User: The target is an HTH luxR-type domain-containing protein from Actinomycetes, and the binder is a 71-residue minibinder.

Target sequence: MHEPAGPAAIPSLSDREIEVLLAWFAADSKTDTAKALYIAPCTVHTHITRVRAKYEAVGRPAQTKAALFARAIQDGLTSVDSW

Starting binder: SALEASVARLRSAPGKELVKVIQEIFVALDWTPKEVHILLETYRQALLENYPDPAEGERFARAFAKFLYND

Here is the predicted structure of the unmutated complex.
Amino acid sequence: MHEPAGPAAIPSLSDREIEVLLAWFAADSKTDTAKALYIAPCTVHTHITRVRAKYEAVGRPAQTKAALFARAIQDGLTSVDSW
Amino acid sequence: SALEASVARLRSAPGKELVKVIQEIFVALDWTPKEVHILLETYRQALLENYPDPAEGERFARAFAKFLYND
């Protein structure tokens, strides 16, 4: 049984974490994300790991890219029509 | 179930309403990761089958494959 999507605890993502997350949604891979942002691939990985940990900490785990995308939509960070 | 109803809604939706429908579905409930994958795959197939411009439908469906199969 699903819980309604209500005023869920929204994790406190930094501007950089949001920037990396949204760039990853637009990219084919974390490596391509790194190229697009002019940063190291390990930096992309670190940011995505932090984003996942923050969602887990508020009880809304998102272990896949698809799950993170759904979380971003639910929390107003992006919308389906942006893609 | 809510999942089954949402899948049916996506499959029956007019192609130009698919974006609105999937967004409403995601906002309505706190879906599990497995259910999100099912919903996105259903949405992807509906784009391929029902989107008014098949070239645009294929382009959007390819974009969503990134979410289903990449980490």
């Amino acid at each position: 049984m699903h819980e309604p999507a209500g005023p869920a605890a929204i994790p406190s993502l930094s501007d950089r974490e949001i920037e990396v997350l949204l760039a990853w949604f637009a990219a084919d891979s974390k490596t391509d994300t790194a190229k697009a942002l002019y940063i190291a691939p390990c930096t992309v990985h670190t940011h995505i790991t932090r984003v996942r940990a923050k969602y887990e900490a508020v009880g809304r785990p998102a272990q896949t890219k698809a799950a993170l995308f759904a979380r971003a939509i639910q929390d107003g960070l992006t919308s389906v029509d942006s893609w | 179930s809510a999942l089954e109803a949402s899948v049916a809604r996506l499959r029956s939706a007019p192609g130009k309403e698919l974006v609105k429908v999937i967004q409403e579905i995601f906002v309505a409930l706190d879906w599990t990761p497995k259910e999100v994958h099912i919903l996105l795959e259903t949405y992807r197939q509906a784009l391929l089958e029902n989107y008014p411009d098949p070239a645009e439908g294929e382009r959007f469906a390819r974009a969503f494959a990134k979410f289903l199969y990449n980490d």

What does the site look like?

Expert: It centers on a target helix bearing Ala66, Ala67, Phe69, Ala70 and Ile73. Target Phe25 and Val80 extend this nonpolar surface, with charged Asp28, Arg71 and Asp81 around it. The binder meets it with helices 2, 3 and 4 and adjoining loops. None of these binders has been made or assayed, so all structures and outcomes are predictions. Each round is compared with the parent, the best design so far.

User: What happens with Gln23Lys and Phe26Ala together in binder helix 2?

Expert: Predicted affinity falls sharply. In the parent, Gln23 lies against target Ile73, Ser79 and Val80 and hydrogen-bonds to the Val80 backbone. Binder Phe26 covers target Ile73, while its backbone bonds to Gln74. The variant cannot be placed reliably. Lost packing is a plausible cause, but neither swap can be blamed alone, and neither is kept.

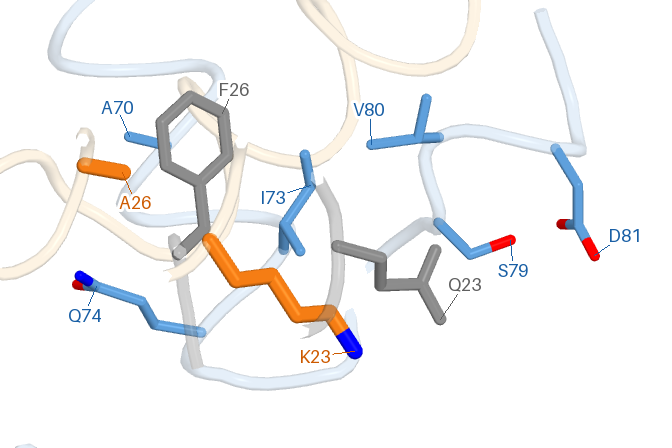
Gln23Lys and Phe26Ala laid onto the parent's pose near target Ile73, Gln74 and Val80, with old side chains gray, new ones orange and target residues blue. Here and below, any dashes link polar atoms that lie close in one sampled model; some don't hold up in repeat predictions, and the text doesn't count them.

User: And Ile22Asp, in the same helix?

Expert: This variant is expected to be a weaker binder. Ile22 rests against target Val80, and with aspartate no dependable bound arrangement emerges. A carboxylate is probably costly to strip of water beside a nonpolar valine. Ile22 stays.

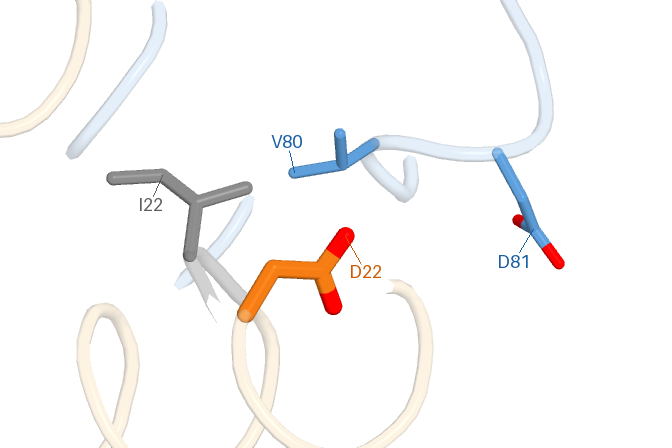
Ile22Asp beside target Val80 and Asp81.

User: What about Lys66Asp in helix 4?

Expert: Predicted binding is weaker. Lys66 hydrogen-bonds to the backbone of target Ala26 and lies against Asp28, forming a salt bridge. The variant's placement is uncertain, but reversing the charge likely turns that attraction into repulsion. The parent stands.

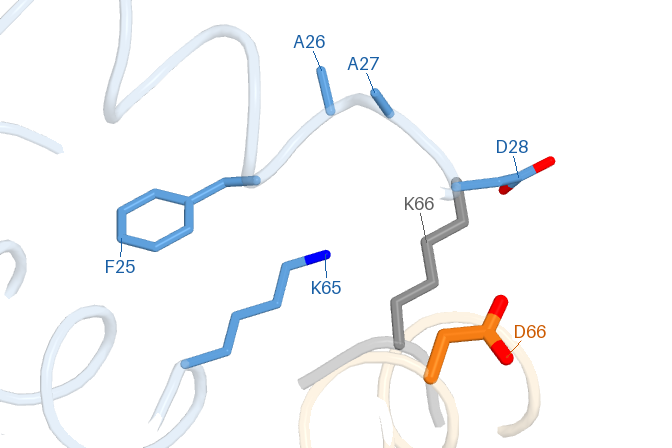
Lys66Asp near target Ala26 and Asp28.

User: How does Lys66Asn compare?

Expert: Predicted affinity is about unchanged. The neutral amide gives up lysine's contacts with target Ala26 and Asp28 and hydrogen-bonds to the Ala27 backbone, which may make up the difference. With no clear gain, the parent keeps lysine.

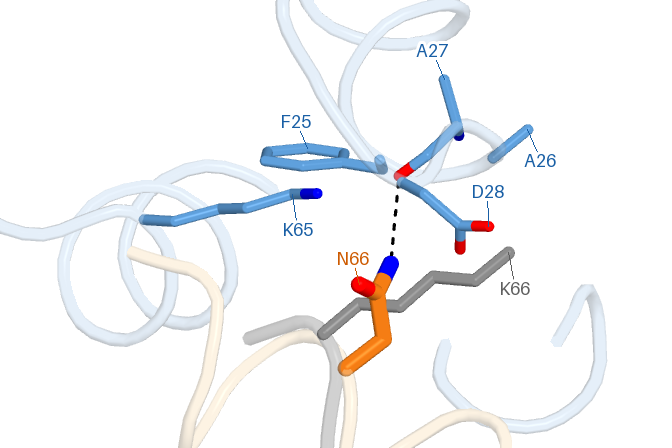
Lys66Asn with target Ala26, Ala27 and Asp28.

User: And Lys66Phe?

Expert: Predicted affinity falls, so the swap is dropped. There is no trustworthy model of the new contacts. A phenyl ring can supply neither lysine's salt bridge nor the side-chain hydrogen bonds that lysine and asparagine make, which may explain the loss.

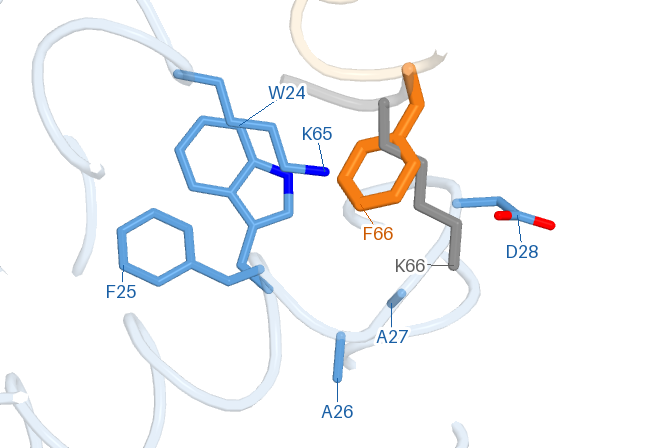
Lys66Phe near target Phe25, Ala26 and Asp28.

User: What does Phe67Ile do, one position along?

Expert: Predicted binding is much stronger. Phe67 contacts target Phe25, Lys65 and Phe69, whereas isoleucine keeps both aromatic partners and meets Ala66 in place of Lys65. Elsewhere, binder Leu40 reaches target Phe69, the backbone of binder Lys66 bonds to target Lys65, and binder Asn70 gains a hydrogen bond to target Asp28. The salt bridge from binder Asp71 to target Arg52 is lost. The smaller, branched side chain seems to let the surrounding surfaces fit together better. This variant becomes the parent.

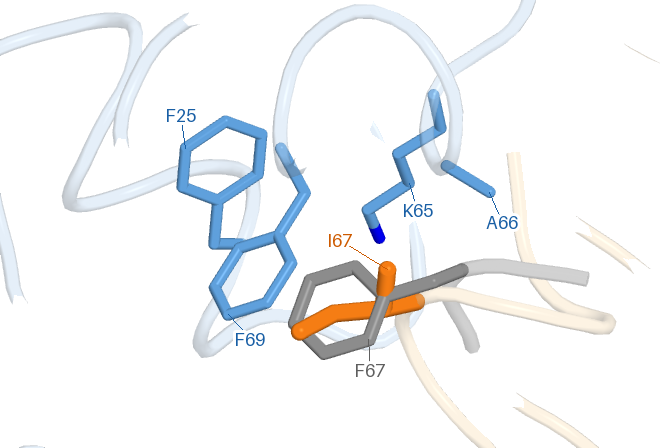
Phe67Ile among target Phe25, Lys65, Ala66 and Phe69.

User: On that parent, how does Lys66Ser fare?

Expert: It is expected to be a weaker binder. Here Lys66 bonds to the backbone of target Ala26 and, through its own backbone, to target Lys65. Serine bonds to the Ala27 backbone and Lys65. Binder Asn70 shifts its bond to the backbone of target Asp28 and lets go of Lys65. Although binder Ile67 now touches target Lys65 and the Asp71 salt bridge returns, the rearranged network appears less favorable. Lysine stays.

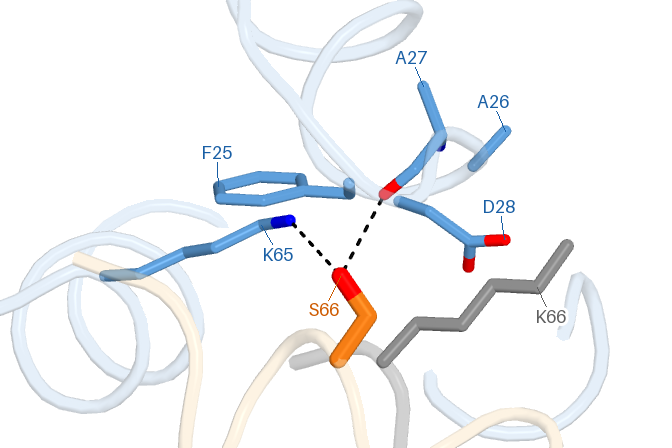
Lys66Ser beside target Ala26, Ala27 and Lys65.

User: What about Gln23Phe with Asp71Ala, at the binder's C-terminus?

Expert: Predicted affinity falls steeply. In the parent, Gln23 touches target Ile73 and Ser79 and bonds to the Val80 backbone, while Asp71 only grazes the region around target Trp24 and Arg52. The variant has no reliable placement. Phenylalanine cannot make glutamine's hydrogen bond, but that effect cannot be separated from removing the aspartate. Both swaps are discarded.

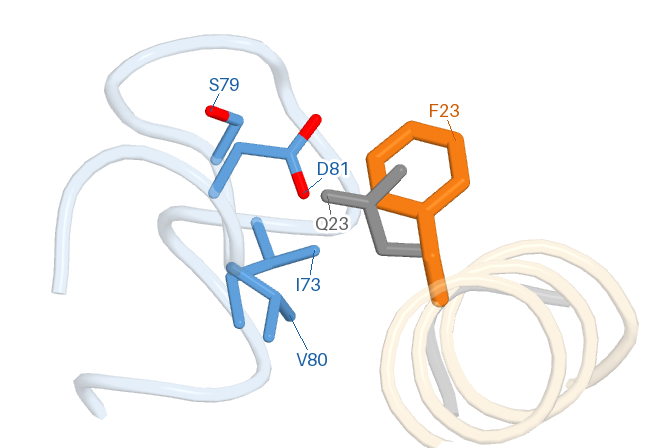
Gln23Phe near target Ile73, Ser79 and Val80.

User: And Lys66Gln?

Expert: Predicted binding is weaker. Glutamine bonds to the backbone of target Phe25 instead of Ala26, and also to Lys65. Binder Asp71 gains a bond to the target Lys65 backbone, but binder Asn70 loses its bond to target Asp28. As with serine, disturbing Asn70 may outweigh the new contacts, and the parent is retained.

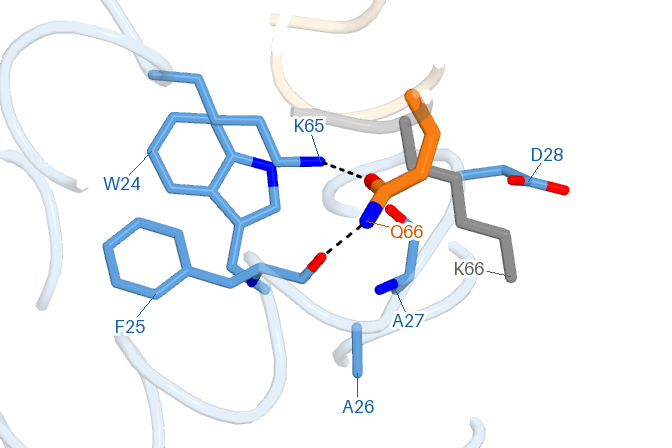
Lys66Gln with target Phe25, Ala26 and Lys65.

User: What comes of Leu29Pro, in the loop after helix 2?

Expert: Predicted affinity holds roughly level. Leu29 leans on target His2, whereas proline just brushes Arg71 and Gln74. Binder Asp30 loses its salt bridge to target Arg71, and target His2 loses its packing with binder Trp31 and its hydrogen bond with Glu35. The contacts do not explain why this costs so little. Leucine is kept.

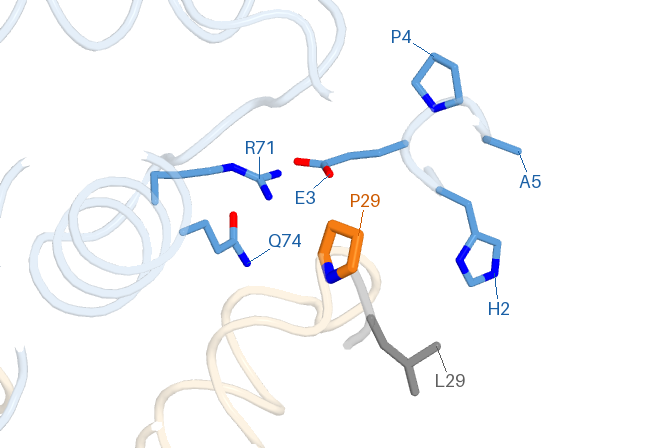
Leu29Pro near target His2, Arg71 and Gln74.

User: How about Tyr43Gln in helix 3?

Expert: The result is expected to be a far weaker binder. Tyr43 sits against target Val80, and the glutamine variant finds no convincing position on the target. A flexible polar amide probably cannot replace the ring's broad packing surface, so tyrosine remains.

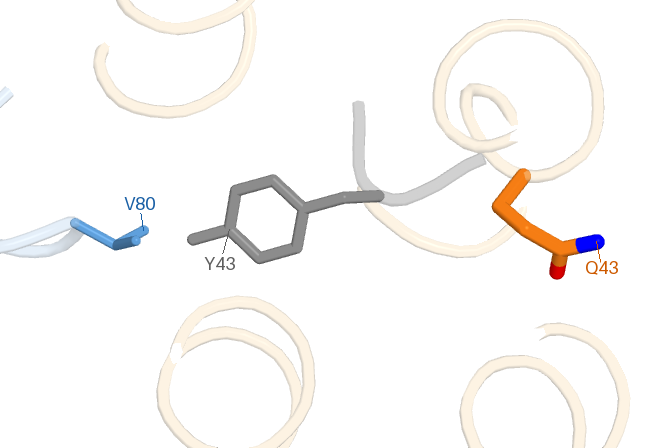
Tyr43Gln laid onto the parent's pose beside target Val80.

User: What does Asp71Leu do?

Expert: Predicted affinity falls. Aspartate only skims a largely polar patch that includes target Lys30, Arg52 and Lys65, and leucine makes no lasting contact. Neighboring binder Asn70 loses its hydrogen bonds to target Asp28 and Lys65. An acidic end may help hold the binder's tail near these basic residues. The swap is set aside.

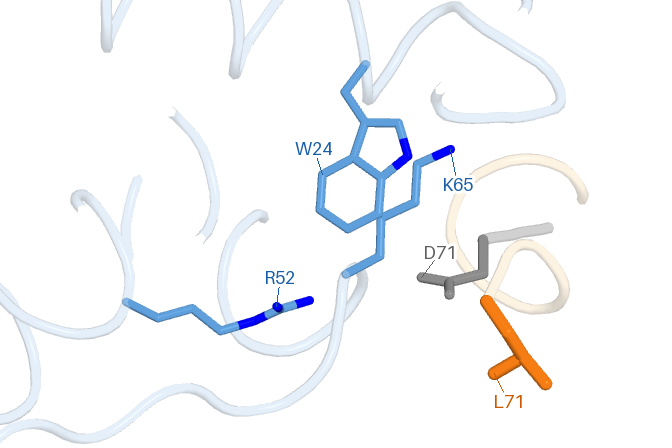
Asp71Leu near target Trp24, Arg52 and Lys65.

User: And Phe60Arg in helix 4?

Expert: Predicted affinity rises greatly. Phe60 rests on target Trp83, while arginine forms a salt bridge with target Asp81 and hydrogen-bonds to its backbone. A long, positively charged side chain apparently suits this acidic edge better than a ring does. Arg60 joins Ile67 in the new parent.

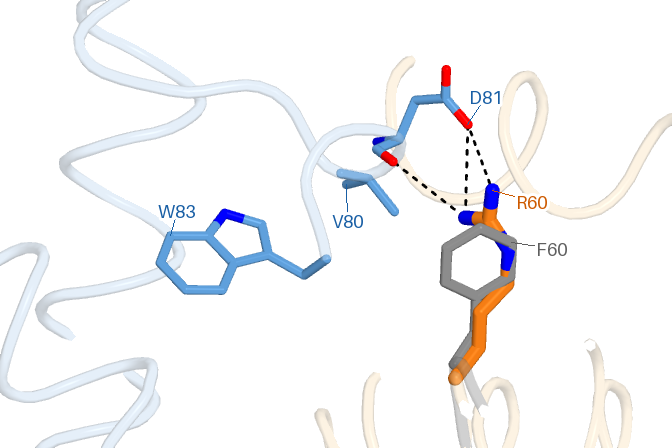
Phe60Arg with target Val80, Asp81 and Trp83.

User: What about Val27Ser in helix 2, together with Asp71Trp?

Expert: Predicted binding is much weaker. Val27 lightly touches target Ile73 and Gln74, and serine holds no steady contact. Binder Asp71 has a backbone hydrogen bond to target Trp24 in this parent, whereas tryptophan lies against Thr64. Binder Val19 and Gln23 also come away from target Val80, with Gln23 turning to target Asp81 and binder Phe26 meeting Val80 instead. Either swap could drive the loss, and neither is carried forward.

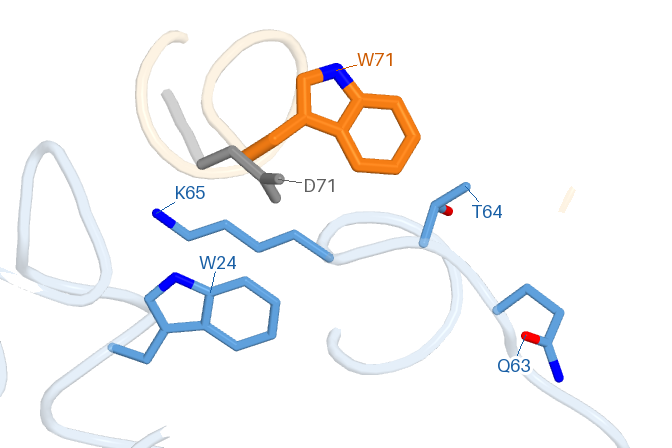
Asp71Trp near target Trp24 and Thr64.

User: How does Ile67Trp fare?

Expert: Predicted affinity falls a long way. Tryptophan keeps target Phe25 and Phe69 and adds a bond to the Phe25 backbone, but trades Ala66 for Lys65, echoing the original phenylalanine. Binder Phe26 gains target Val80, yet binder Phe64 leaves target Trp83, and binder Lys66 and Asn70 lose hydrogen bonds to target Lys65 and Asp28, respectively. Both aromatics seem too bulky for the best fit here. Isoleucine stays.

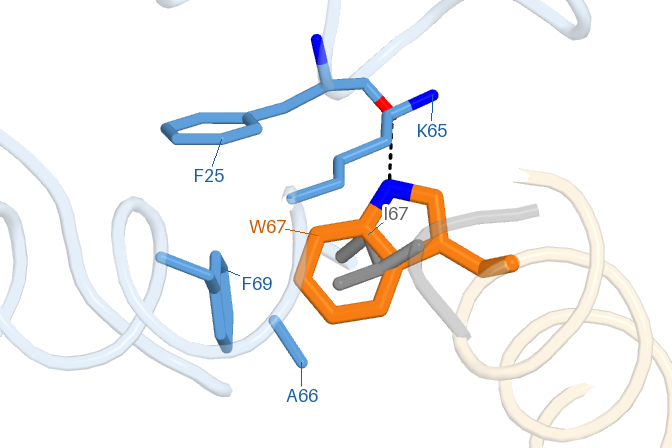
Ile67Trp among target Phe25, Lys65, Ala66 and Phe69.

User: What happens with Phe26Leu in helix 2 plus Pro33Asp in helix 3?

Expert: This design is expected to be a stronger binder. Leu26 gives up phenylalanine's contact with target Ala70 but keeps Ile73 and the backbone bond to Gln74. Where Pro33 touches only target Ala67, aspartate also lies against Gln63 and Thr64 and hydrogen-bonds to their backbones. Binder Val27 gains target Ile73 and binder Val36 gains target Ala67, while binder Leu40 loses target Phe69. The new hydrogen bonds may help, since a carboxylate pairs well with backbone NH groups, but neither swap is assessed alone. Both enter the parent.

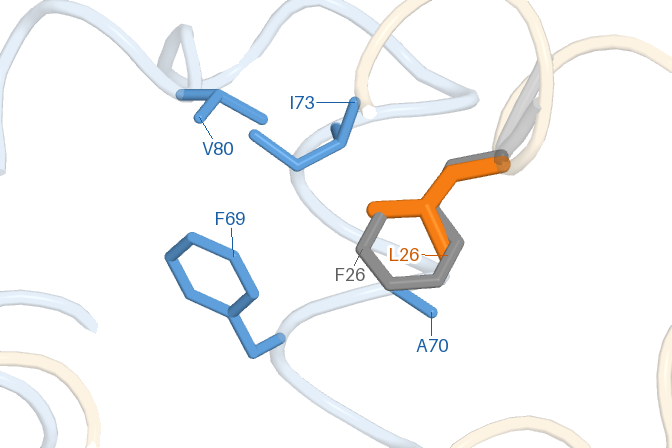
Phe26Leu beside target Ala70 and Ile73.

User: And Ala28Leu, at the end of helix 2?

Expert: Predicted binding is much the same. Alanine sits at the fringe of target Pro4 and Ala5. With leucine, a backbone-to-backbone hydrogen bond forms with Ala5, and binder Val27 touches target Gln74. The larger side chain itself appears to add little, so alanine remains.

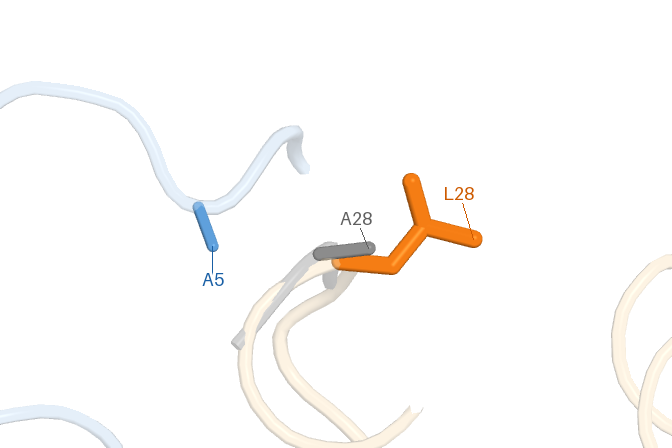
Ala28Leu beside target Ala5.

User: Which design ranks best overall?

Expert: The one carrying Phe26Leu, Pro33Asp, Phe60Arg and Phe67Ile. It is expected to be a far stronger binder than the starting design, and its interface is modelled with confidence.

Final binder: SALEASVARLRSAPGKELVKVIQEILVALDWTDKEVHILLETYRQALLENYPDPAEGERRARAFAKILYND

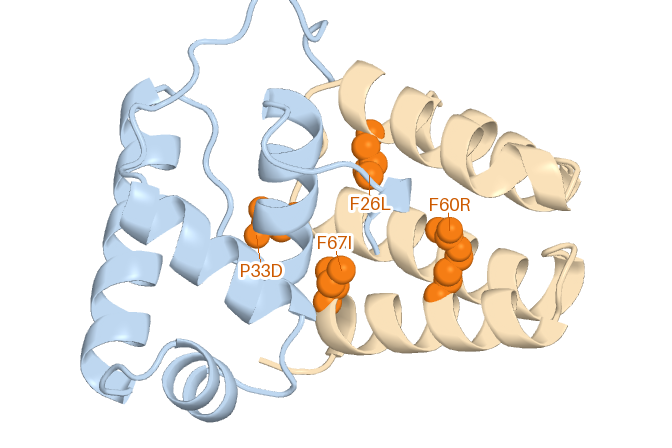
The whole final complex, with the target pale blue, the binder pale orange and side chains that differ from the start as orange spheres.

User: So what does this target want from a binder?

Expert: The predictions favor a closely fitted nonpolar center. At binder position 67, isoleucine suits target Phe25, Ala66 and Phe69 much better than phenylalanine or tryptophan. Target Val80 is best served by hydrophobic packing from binder Ile22 and Tyr43. Binder Val36, Leu40 and Phe64 also line the interface, though no swap probes them.

Around that center, they favor well-placed polar groups: binder Arg60 against target Asp81, and binder Lys66 near target Ala26 and Asp28, with asparagine a comparable alternative in the starting design. Aspartate is preferred at binder position 71, perhaps because it supports Asn70. Binder Leu26 and Asp33 are favored as a pair, and the case for keeping Gln23 likewise rests on paired swaps. Binder positions 28 and 29 tolerate the changes tried.

The predictions argue against aspartate at binder position 22, glutamine at 43, bulky aromatics at 67 and leucine at 71. At 66, they disfavor aspartate, phenylalanine, serine and glutamine, so the ability to hydrogen-bond is not enough by itself.